Researcher: The target here is the bacterial plasmid stabilization protein, and its site poses a mixed chemical problem. Greasy side chains (Val2, Leu4, Leu12, Leu13) sit among charged ones of both signs (Arg3, Arg6, Glu9, Glu21, Lys24, Arg28). A binder has to cover the grease without leaving those charges unanswered. Ours is a nanobody, numbered sequentially along the chain shown.

Target sequence: MVRLSRRAEKALLVLDARLQERVKEAIRELAGSPLSGKKLKGQFEGLRSYRLGPLRIVYRFTKDWLEVAFVDYRKDVYR

Starting nanobody: EVQLVESGGGVVQPGGSLRLSCVASRIDYRLYLMAWYRQTPGNQRDWLATITSSGLTKYADSVKGRFTVSRDNAKNTVYLQMNSLRPEDTALYYCRDDLFDYWGQGTLVTVSS

Structure prediction before any mutation:
Amino acid sequence: MVRLSRRAEKALLVLDARLQERVKEAIRELAGSPLSGKKLKGQFEGLRSYRLGPLRIVYRFTKDWLEVAFVDYRKDVYR
Amino acid sequence: EVQLVESGGGVVQPGGSLRLSCVASRIDYRLYLMAWYRQTPGNQRDWLATITSSGLTKYADSVKGRFTVSRDNAKNTVYLQMNSLRPEDTALYYCRDDLFDYWGQGTLVTVSS
């Protein structure tokens, strides 16, 4: 089962239609393959990052859930 | 898997109003990203509005100011309030779980004098 944070919902809503579809598709794929992203350290320890072109999807999971914490641009959110 | 059921379609005069409903078949199903679309014969489905689980909304320019999307989380229901209807709004209206790509069967809205 997938859970979205409020920050993730807001990010999806403001993305252009093509990027939004790509992110939604990636989220569905991550739900089936949650180990695909890279483990994060420091302030984001316990989360993973999945690269999607210029974007990253930051998430965590249990055996029952994939929780998307946020989606942003890899080179800092600008802009 | 969830089923989405639209209702509230019908025949209405130009300038009239209509409220569509979309109910999810499972009460424990969380609707994170829900949208309304419409389709005329021979054309692609057009996006109209999106609402998040927290109530943030976005509208297509063609319906801004006339249509309002809202939700009742206790009833697992999303609504589309359509005001100032025009003949051009005649279409089959669908709700969609935009996150999981589930579609309802649609409800027909006819705007005619």
């Amino acid at each position: 089962m997938v859970r979205l944070s409020r920050r993730a919902e807001k990010a999806l809503l403001v993305l252009d239609a093509r990027l939004q579809e790509r992110v939604k598709e990636a989220i569905r794929e991550l739900a089936g393959s949650p180990l695909s992203g890279k483990k994060l350290k420091g302030q984001f320890e316990g989360l993973r990052s999945y690269r999607l072109g210029p974007l990253r999807i930051v998430y965590r999971f249990t055996k029952d859930w994939l929780e998307v914490a946020f989606v942003d641009y890899r080179k800092d959110v600008y802009r | 898997e969830v089923q989405l059921v639209e209702s509230g379609g019908g025949v209405v005069q130009p300038g009239g109003s209509l409220r569509l409903s979309c109910v999810a078949s499972r009460i424990d199903y969380r609707l994170y990203l829900m949208a309304w679309y419409r389709q005329t014969p021979g054309n692609q489905r057009d996006w109209l509005a999106t609402i998040t689980s927290s109530g943030l909304t976005k509208y297509a320019d063609s319906v801004k100011g006339r249509f309002t999307v809202s939700r009742d989380n206790a009833k697992n229901t999303v609504y589309l309030q359509m005001n100032s209807l025009r003949p051009e709004d005649t279409a089959l209206y669908y709700c969609r779980d935009d996150l999981f790509d589930y579609w309802g069967q649609g409800t027909l809205v006819t705007v005619s004098s």

How does the starting design meet that surface?

Modeller: All three binding loops take part. In the computed pose, Tyr32 in CDR1 lies against the target's Arg3 and Leu4. In CDR2, Ser53 and Ser54 hydrogen-bond to Glu9, while Thr50, Thr52 and Lys58 cover Leu13. In CDR3, Arg96 pairs with Glu21, Asp98 with Lys24, and Leu99 and Phe100 reach Leu4 and Val2. Every structure and verdict here is a prediction model's reading of the interface, not a laboratory result.

Researcher: Start in CDR1. What does Leu33→Ile do?

Modeller: It is expected to reduce affinity sharply, so the incumbent stays. Leu33 makes only slight contact with the target's Leu12 and Lys24, and with Ile33 the model no longer settles on a binding arrangement. Ile is as greasy as Leu, so the likelier problem is its shape, branched closer to the backbone.

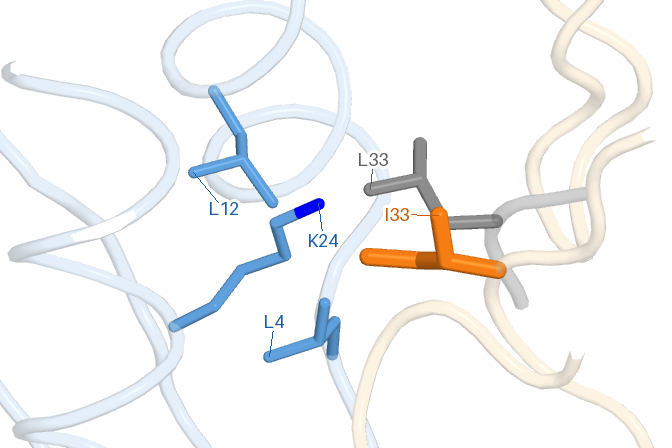
Leu33→Ile beside the target's Leu4, Leu12 and Lys24, with the old side chain in gray, the new one in orange and target residues in blue. The close-ups each come from a single predicted structure, whose polar contacts are dashed; the description keeps to bonds found in a majority of the models.

Researcher: Next, CDR2. Ser53→Thr adds one methyl group. What follows?

Modeller: This one is expected to hurt badly, and the incumbent is unchanged. Ser53 hydrogen-bonds to the target's Glu9 through both its backbone and its side chain; with Thr53 no reliable pose emerges. Thr keeps the hydroxyl, so the extra bulk is the probable culprit.

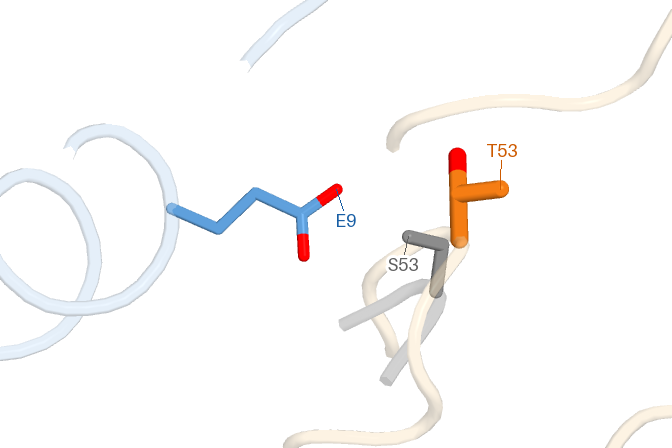
Ser53→Thr, drawn with the target's Glu9.

Researcher: And Leu99→Trp, in CDR3?

Modeller: Much less likely to bind, by the model; the incumbent holds. Leu99 covers the target's Leu4, and its backbone hydrogen-bonds to Arg28. The Trp99 version has no dependable placement, perhaps because so large a side chain does not fit where Leu sat.

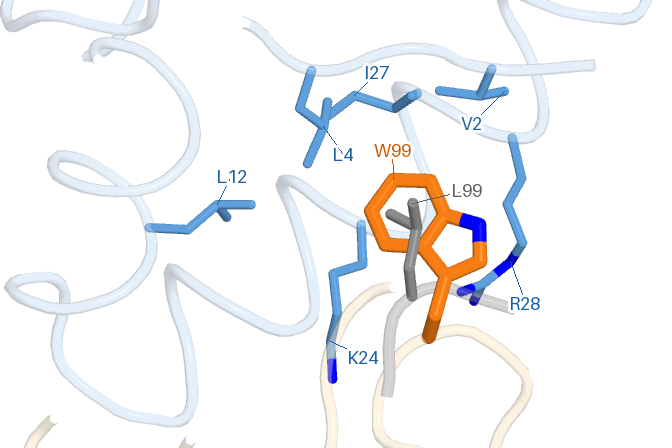
Leu99→Trp, with the target's Val2, Leu4, Leu12, Lys24, Ile27 and Arg28.

Researcher: The next step pairs two replacements, Tyr32→Trp/Thr57→Lys. How does the pair do?

Modeller: Together they are expected to reduce affinity, and the incumbent remains. Tyr32 rests on the target's Arg3 and Leu4, while Thr57 only grazes Leu13. The model finds no pose it trusts for the double variant, so there are no new contacts to read, and the step can't say which replacement does the harm.

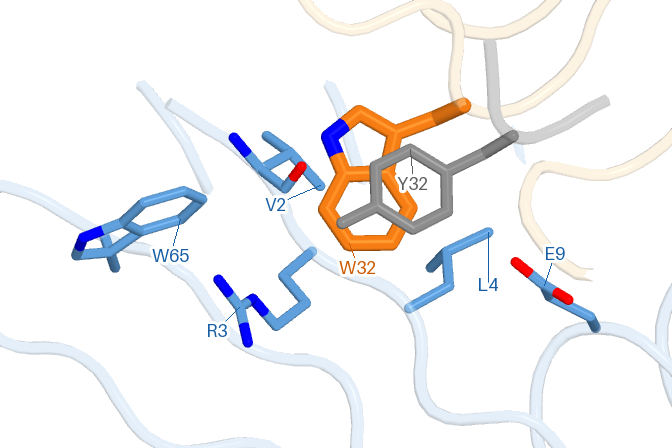
Tyr32→Trp near the target's Val2, Arg3, Leu4, Glu9 and Trp65.

Researcher: Back in CDR2, what about Thr52→Tyr?

Modeller: A large loss of affinity is expected, so the incumbent carries on. Thr52 is a small residue nestled against the target's Glu9 and Leu13. With Tyr52 the predicted interface becomes unreliable, which suggests there is little room for an aromatic ring.

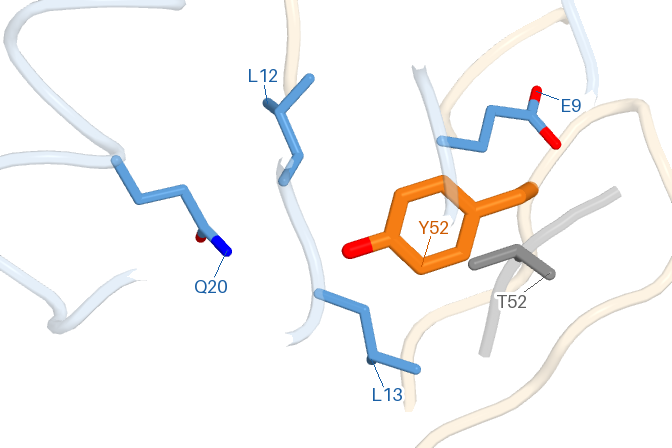
Thr52→Tyr, with the target's Glu9, Leu12, Leu13 and Gln20.

Researcher: Leu56→Phe also brings in a ring, toward the end of CDR2. Same question.

Modeller: It is expected to neither help nor hurt noticeably, and the incumbent is kept. Leu56 touches the target's Lys10; Phe56 still does and also reaches Arg6. Meanwhile Thr52 loses its contact with Leu13. The gain and the loss may simply offset each other.

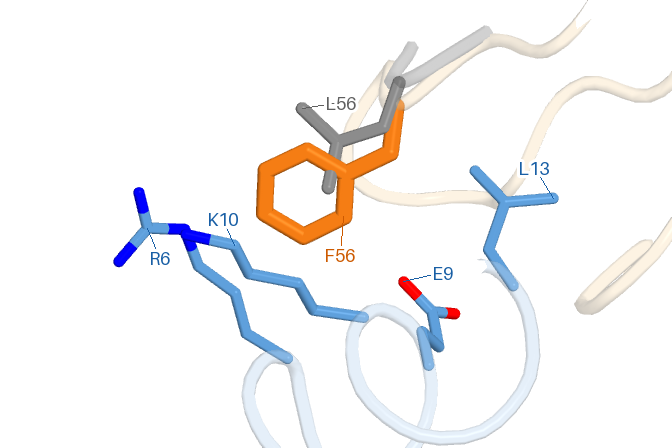
Leu56→Phe beside the target's Arg6, Glu9, Lys10 and Leu13.

Researcher: Return to position 33, this time with a charge: Leu33→Lys.

Modeller: By the model, this variant is far less likely to bind, and the incumbent stands. Leu33 lies near the target's Leu12 and Lys24, and Lys33 leaves the complex without a believable pose. A second positive charge near Lys24 could add to the trouble, though uncharged Ile33 fares just as poorly.

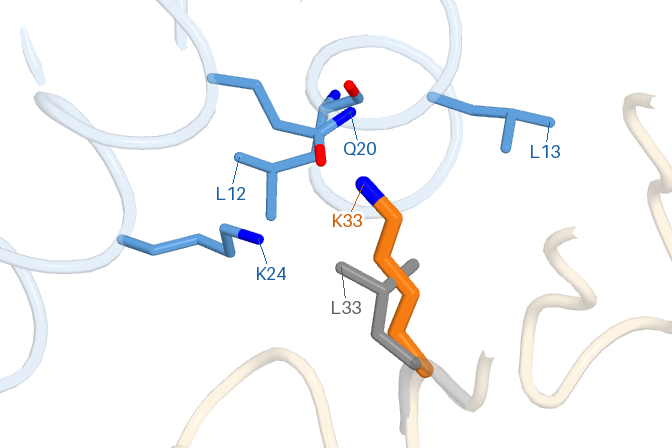
Leu33→Lys laid onto the earlier design's pose, with the target's Leu12, Leu13, Gln20 and Lys24.

Researcher: Tyr32→Met swaps a ring for a flexible, greasy chain. What changes?

Modeller: It is expected to enhance affinity, and Met32 joins the incumbent. Where Tyr32 touches the target's Arg3 and Leu4, Met32 touches Val2 and Arg3. Elsewhere Thr52 gains a hydrogen bond to Glu9, and Ser54 a backbone one to Arg6. Against that, Arg96 loses its salt bridge with Glu21, Leu99 leaves Leu4, and the binder's Arg30 comes near the target's Arg3, positive facing positive. With gains and losses so mixed, the contacts don't fully account for the improvement.

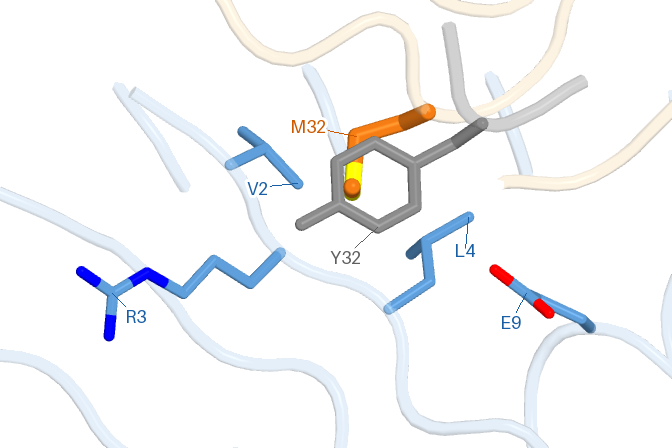
Tyr32→Met, with the target's Val2, Arg3, Leu4 and Glu9.

Researcher: With Met32 in place, try Leu99→Ile.

Modeller: Affinity is expected to fall, so the incumbent keeps Leu99. That residue now covers the target's Val2, Lys24 and Ile27, with its backbone still bonded to Arg28. Ile99 yields no firm pose. The two side chains are equally greasy, so shape is again the likelier issue, at least with Phe100 next door.

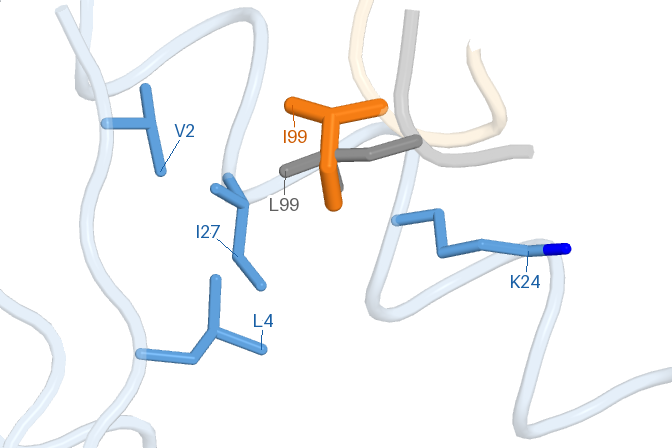
Leu99→Ile beside the target's Val2, Leu4, Lys24 and Ile27.

Researcher: And Leu33→Tyr on the same incumbent?

Modeller: It is expected to hurt, and the incumbent doesn't change. Leu33 touches the target's Lys24; Tyr33 trades that for Leu4 and Leu12. The crowding between the binder's Arg30 and the target's Arg3 even disappears. On paper that looks favorable, so the contacts don't explain the verdict.

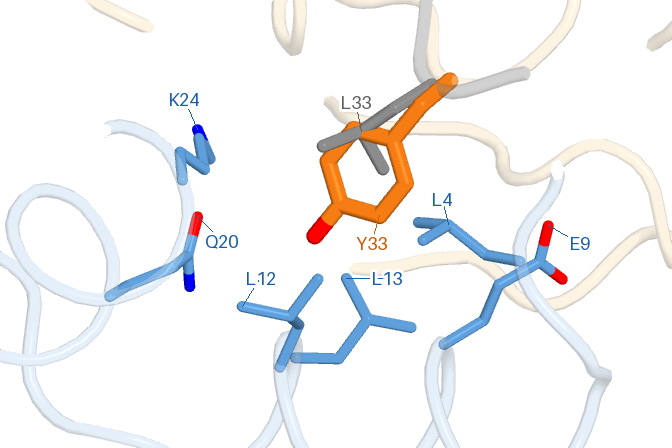
Leu33→Tyr, with the target's Leu4, Glu9, Leu12, Leu13, Gln20 and Lys24.

Researcher: Now a CDR2 pair, Thr52→Phe/Ser54→Pro.

Modeller: A steep drop in affinity is expected, and the incumbent survives. Thr52 hydrogen-bonds to the target's Glu9 and touches Leu13; Ser54 bonds to Arg6 and Glu9 through backbone and side chain alike. The double variant gives no pose worth reading. Neither Phe nor Pro has a side chain that can hydrogen-bond, which probably matters beside these charges, but the two effects can't be separated.

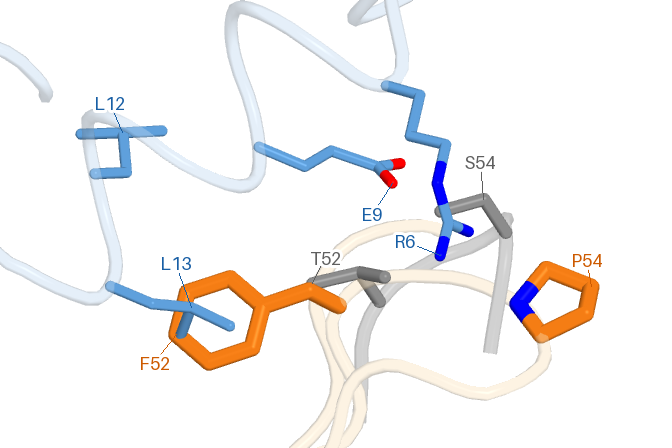
Thr52→Phe/Ser54→Pro laid onto the earlier design's pose, with the target's Arg6, Glu9, Leu12 and Leu13.

Researcher: Another pair, in CDR3: Leu99→Ile/Phe100→Val.

Modeller: This double variant is more likely to bind, by the model, and both replacements enter the incumbent. Ile99 covers the target's Val2, Leu4 and Lys24 and keeps the backbone bond to Arg28. Val100 holds on to Val2 but gives up the contact Phe100 had with Arg28, which the binder's Asp101 now touches instead. Some CDR2 hydrogen bonds, from Thr52 to Glu9 and from Ser54's backbone to Arg6, drop out. Since Ile99 alone is expected to hurt, its benefit here depends on Val100; perhaps the smaller neighbor makes room for it. Val100 alone is untested.

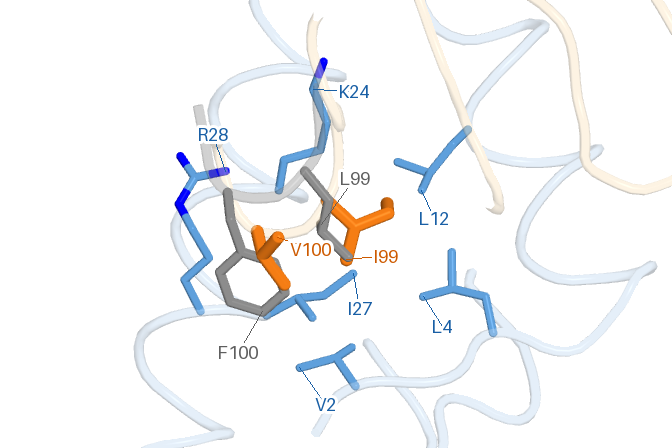
Leu99→Ile/Phe100→Val, with the target's Val2, Leu4, Leu12, Lys24, Ile27 and Arg28.

Researcher: What if Met32→Trp/Ile99→Leu is made on that design?

Modeller: The pair is expected to reduce affinity, leaving the incumbent as it is. Trp32 keeps Met32's contacts with the target's Arg3 and Leu4 and adds a side-chain hydrogen bond to the backbone of Val2. Leu99 swaps Lys24 for Ile27. Thr52 and Ser54 even gain hydrogen bonds to Glu9. Nothing in that list explains the decline, and the blame can't be divided between the two.

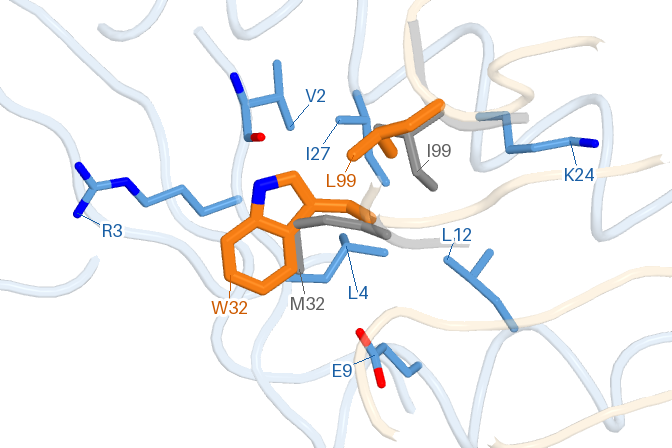
Met32→Trp/Ile99→Leu, with the target's Val2, Arg3, Leu4, Glu9, Leu12, Lys24 and Ile27.

Researcher: Asp98→Asn keeps the size and removes the charge. Does that matter?

Modeller: Yes, it is expected to hurt, and Asp98 stays in the incumbent. Asp98 forms a salt bridge with the target's Lys24. Asn98 still touches Lys24 and hydrogen-bonds to it, but without a negative charge. The lost charge pairing is the natural explanation.

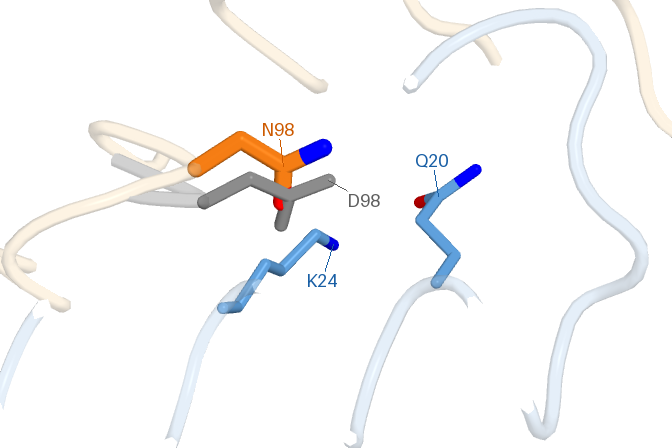
Asp98→Asn beside the target's Gln20 and Lys24.

Researcher: Next, Met32→Asn/Arg96→Lys.

Modeller: This variant is less likely to bind, by the model, and the incumbent is retained. Met32 lies on the target's Arg3 and Leu4, whereas Asn32 makes only faint contact there. Arg96 pairs with Glu21, despite having Lys24 and Arg28 nearby; Lys96 holds no lasting contact. Both sites weaken, so the decline probably reflects lost greasy cover, a lost charge pair, or both.

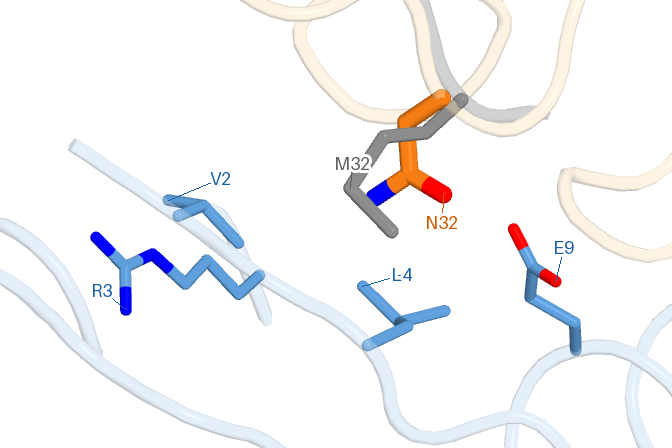
Met32→Asn, with the target's Val2, Arg3, Leu4 and Glu9.

Researcher: And Met32→Trp/Lys58→Trp?

Modeller: It is expected to cut affinity heavily, so the incumbent remains in place. Lys58 lies along the target's Leu13 and hydrogen-bonds to its backbone, while Met32 covers Arg3 and Leu4. With two Trp residues the model can't commit to a pose. Too much added bulk is a fair guess, but the step doesn't show which Trp matters more.

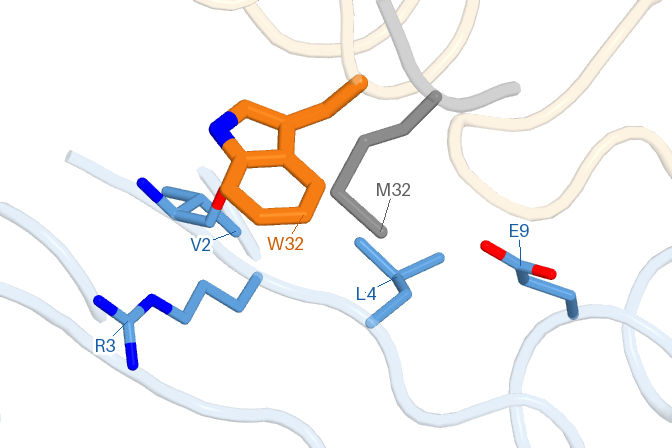
Met32→Trp near the target's Val2, Arg3, Leu4 and Glu9.

Researcher: Met32→Tyr would restore the original residue, now beside Ile99 and Val100. What does the model expect?

Modeller: It is expected to enhance affinity, and Tyr32 returns to the incumbent. Tyr32 keeps Met32's contacts with the target's Arg3 and Leu4 and adds Glu9. Lys58 gains a side-chain hydrogen bond to the backbone of Leu15, while Ile99 leaves Lys24. The broader reach of Tyr may be what helps.

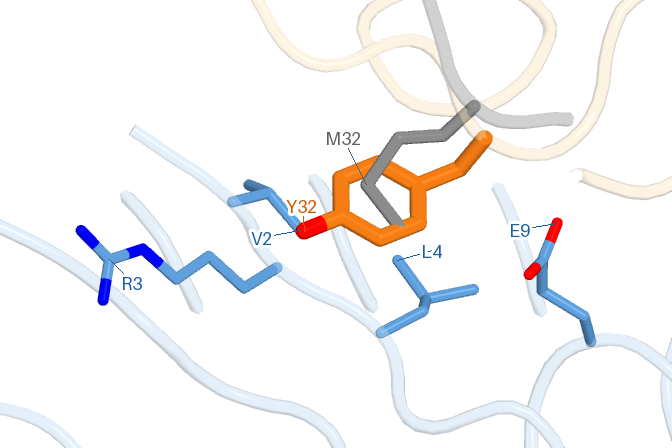
Met32→Tyr, with the target's Val2, Arg3, Leu4 and Glu9.

Researcher: Which design comes out best overall, and how far is it from the start?

Modeller: The incumbent after that step is the best, and it is expected to bind far better than the starting design. Because Tyr32 is back, only two residues differ from the start: Ile99 and Val100.

Best design: EVQLVESGGGVVQPGGSLRLSCVASRIDYRLYLMAWYRQTPGNQRDWLATITSSGLTKYADSVKGRFTVSRDNAKNTVYLQMNSLRPEDTALYYCRDDIVDYWGQGTLVTVSS

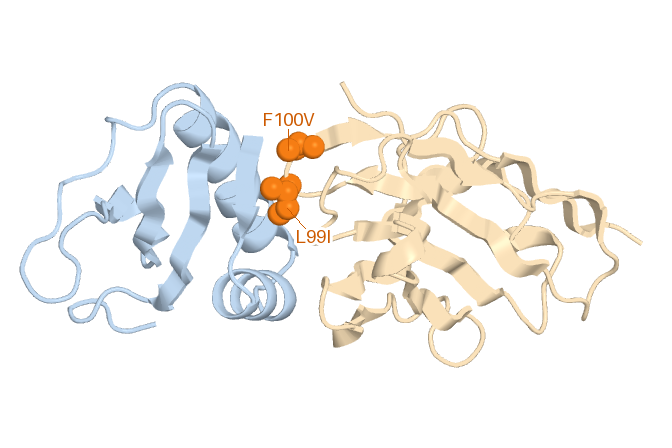
The whole final complex, with the target in pale blue, the binder in pale orange and the side chains that differ from the start as orange spheres.

Researcher: So what does this target want from a binder?

Modeller: The predictions favor small, polar residues in CDR2 facing the target's Glu9. Ser53 should stay, since even Thr is expected to hurt, and Thr52 should not become a large ring. Position 56 is more tolerant: Leu and Phe come out level. Keeping Lys58 looks sensible for its bonds to the backbone of Leu13 and Leu15, though its only test came alongside Trp32.

In CDR3, charges should answer charges. Asp98 faces Lys24, and its negative charge appears to matter. Arg96 faces Glu21, though Lys96 was tried only together with Asn32. Position 99 needs a mid-sized greasy side chain over Val2 and Leu4, not Trp, and it has to be chosen with position 100: Ile99 is favored with Val100 but not with Phe100.

In CDR1, Leu33 is best left alone, as Ile, Lys and Tyr are all expected to hurt. Position 32 wants a side chain that covers Arg3 and Leu4. Met is favored over Tyr beside Leu99 and Phe100, and Tyr over Met beside Ile99 and Val100. Trp32 appears only in losing pairs, as does Asn32, so the case against each is suggestive, not settled. The broader lesson is to retest a position when its neighbors change.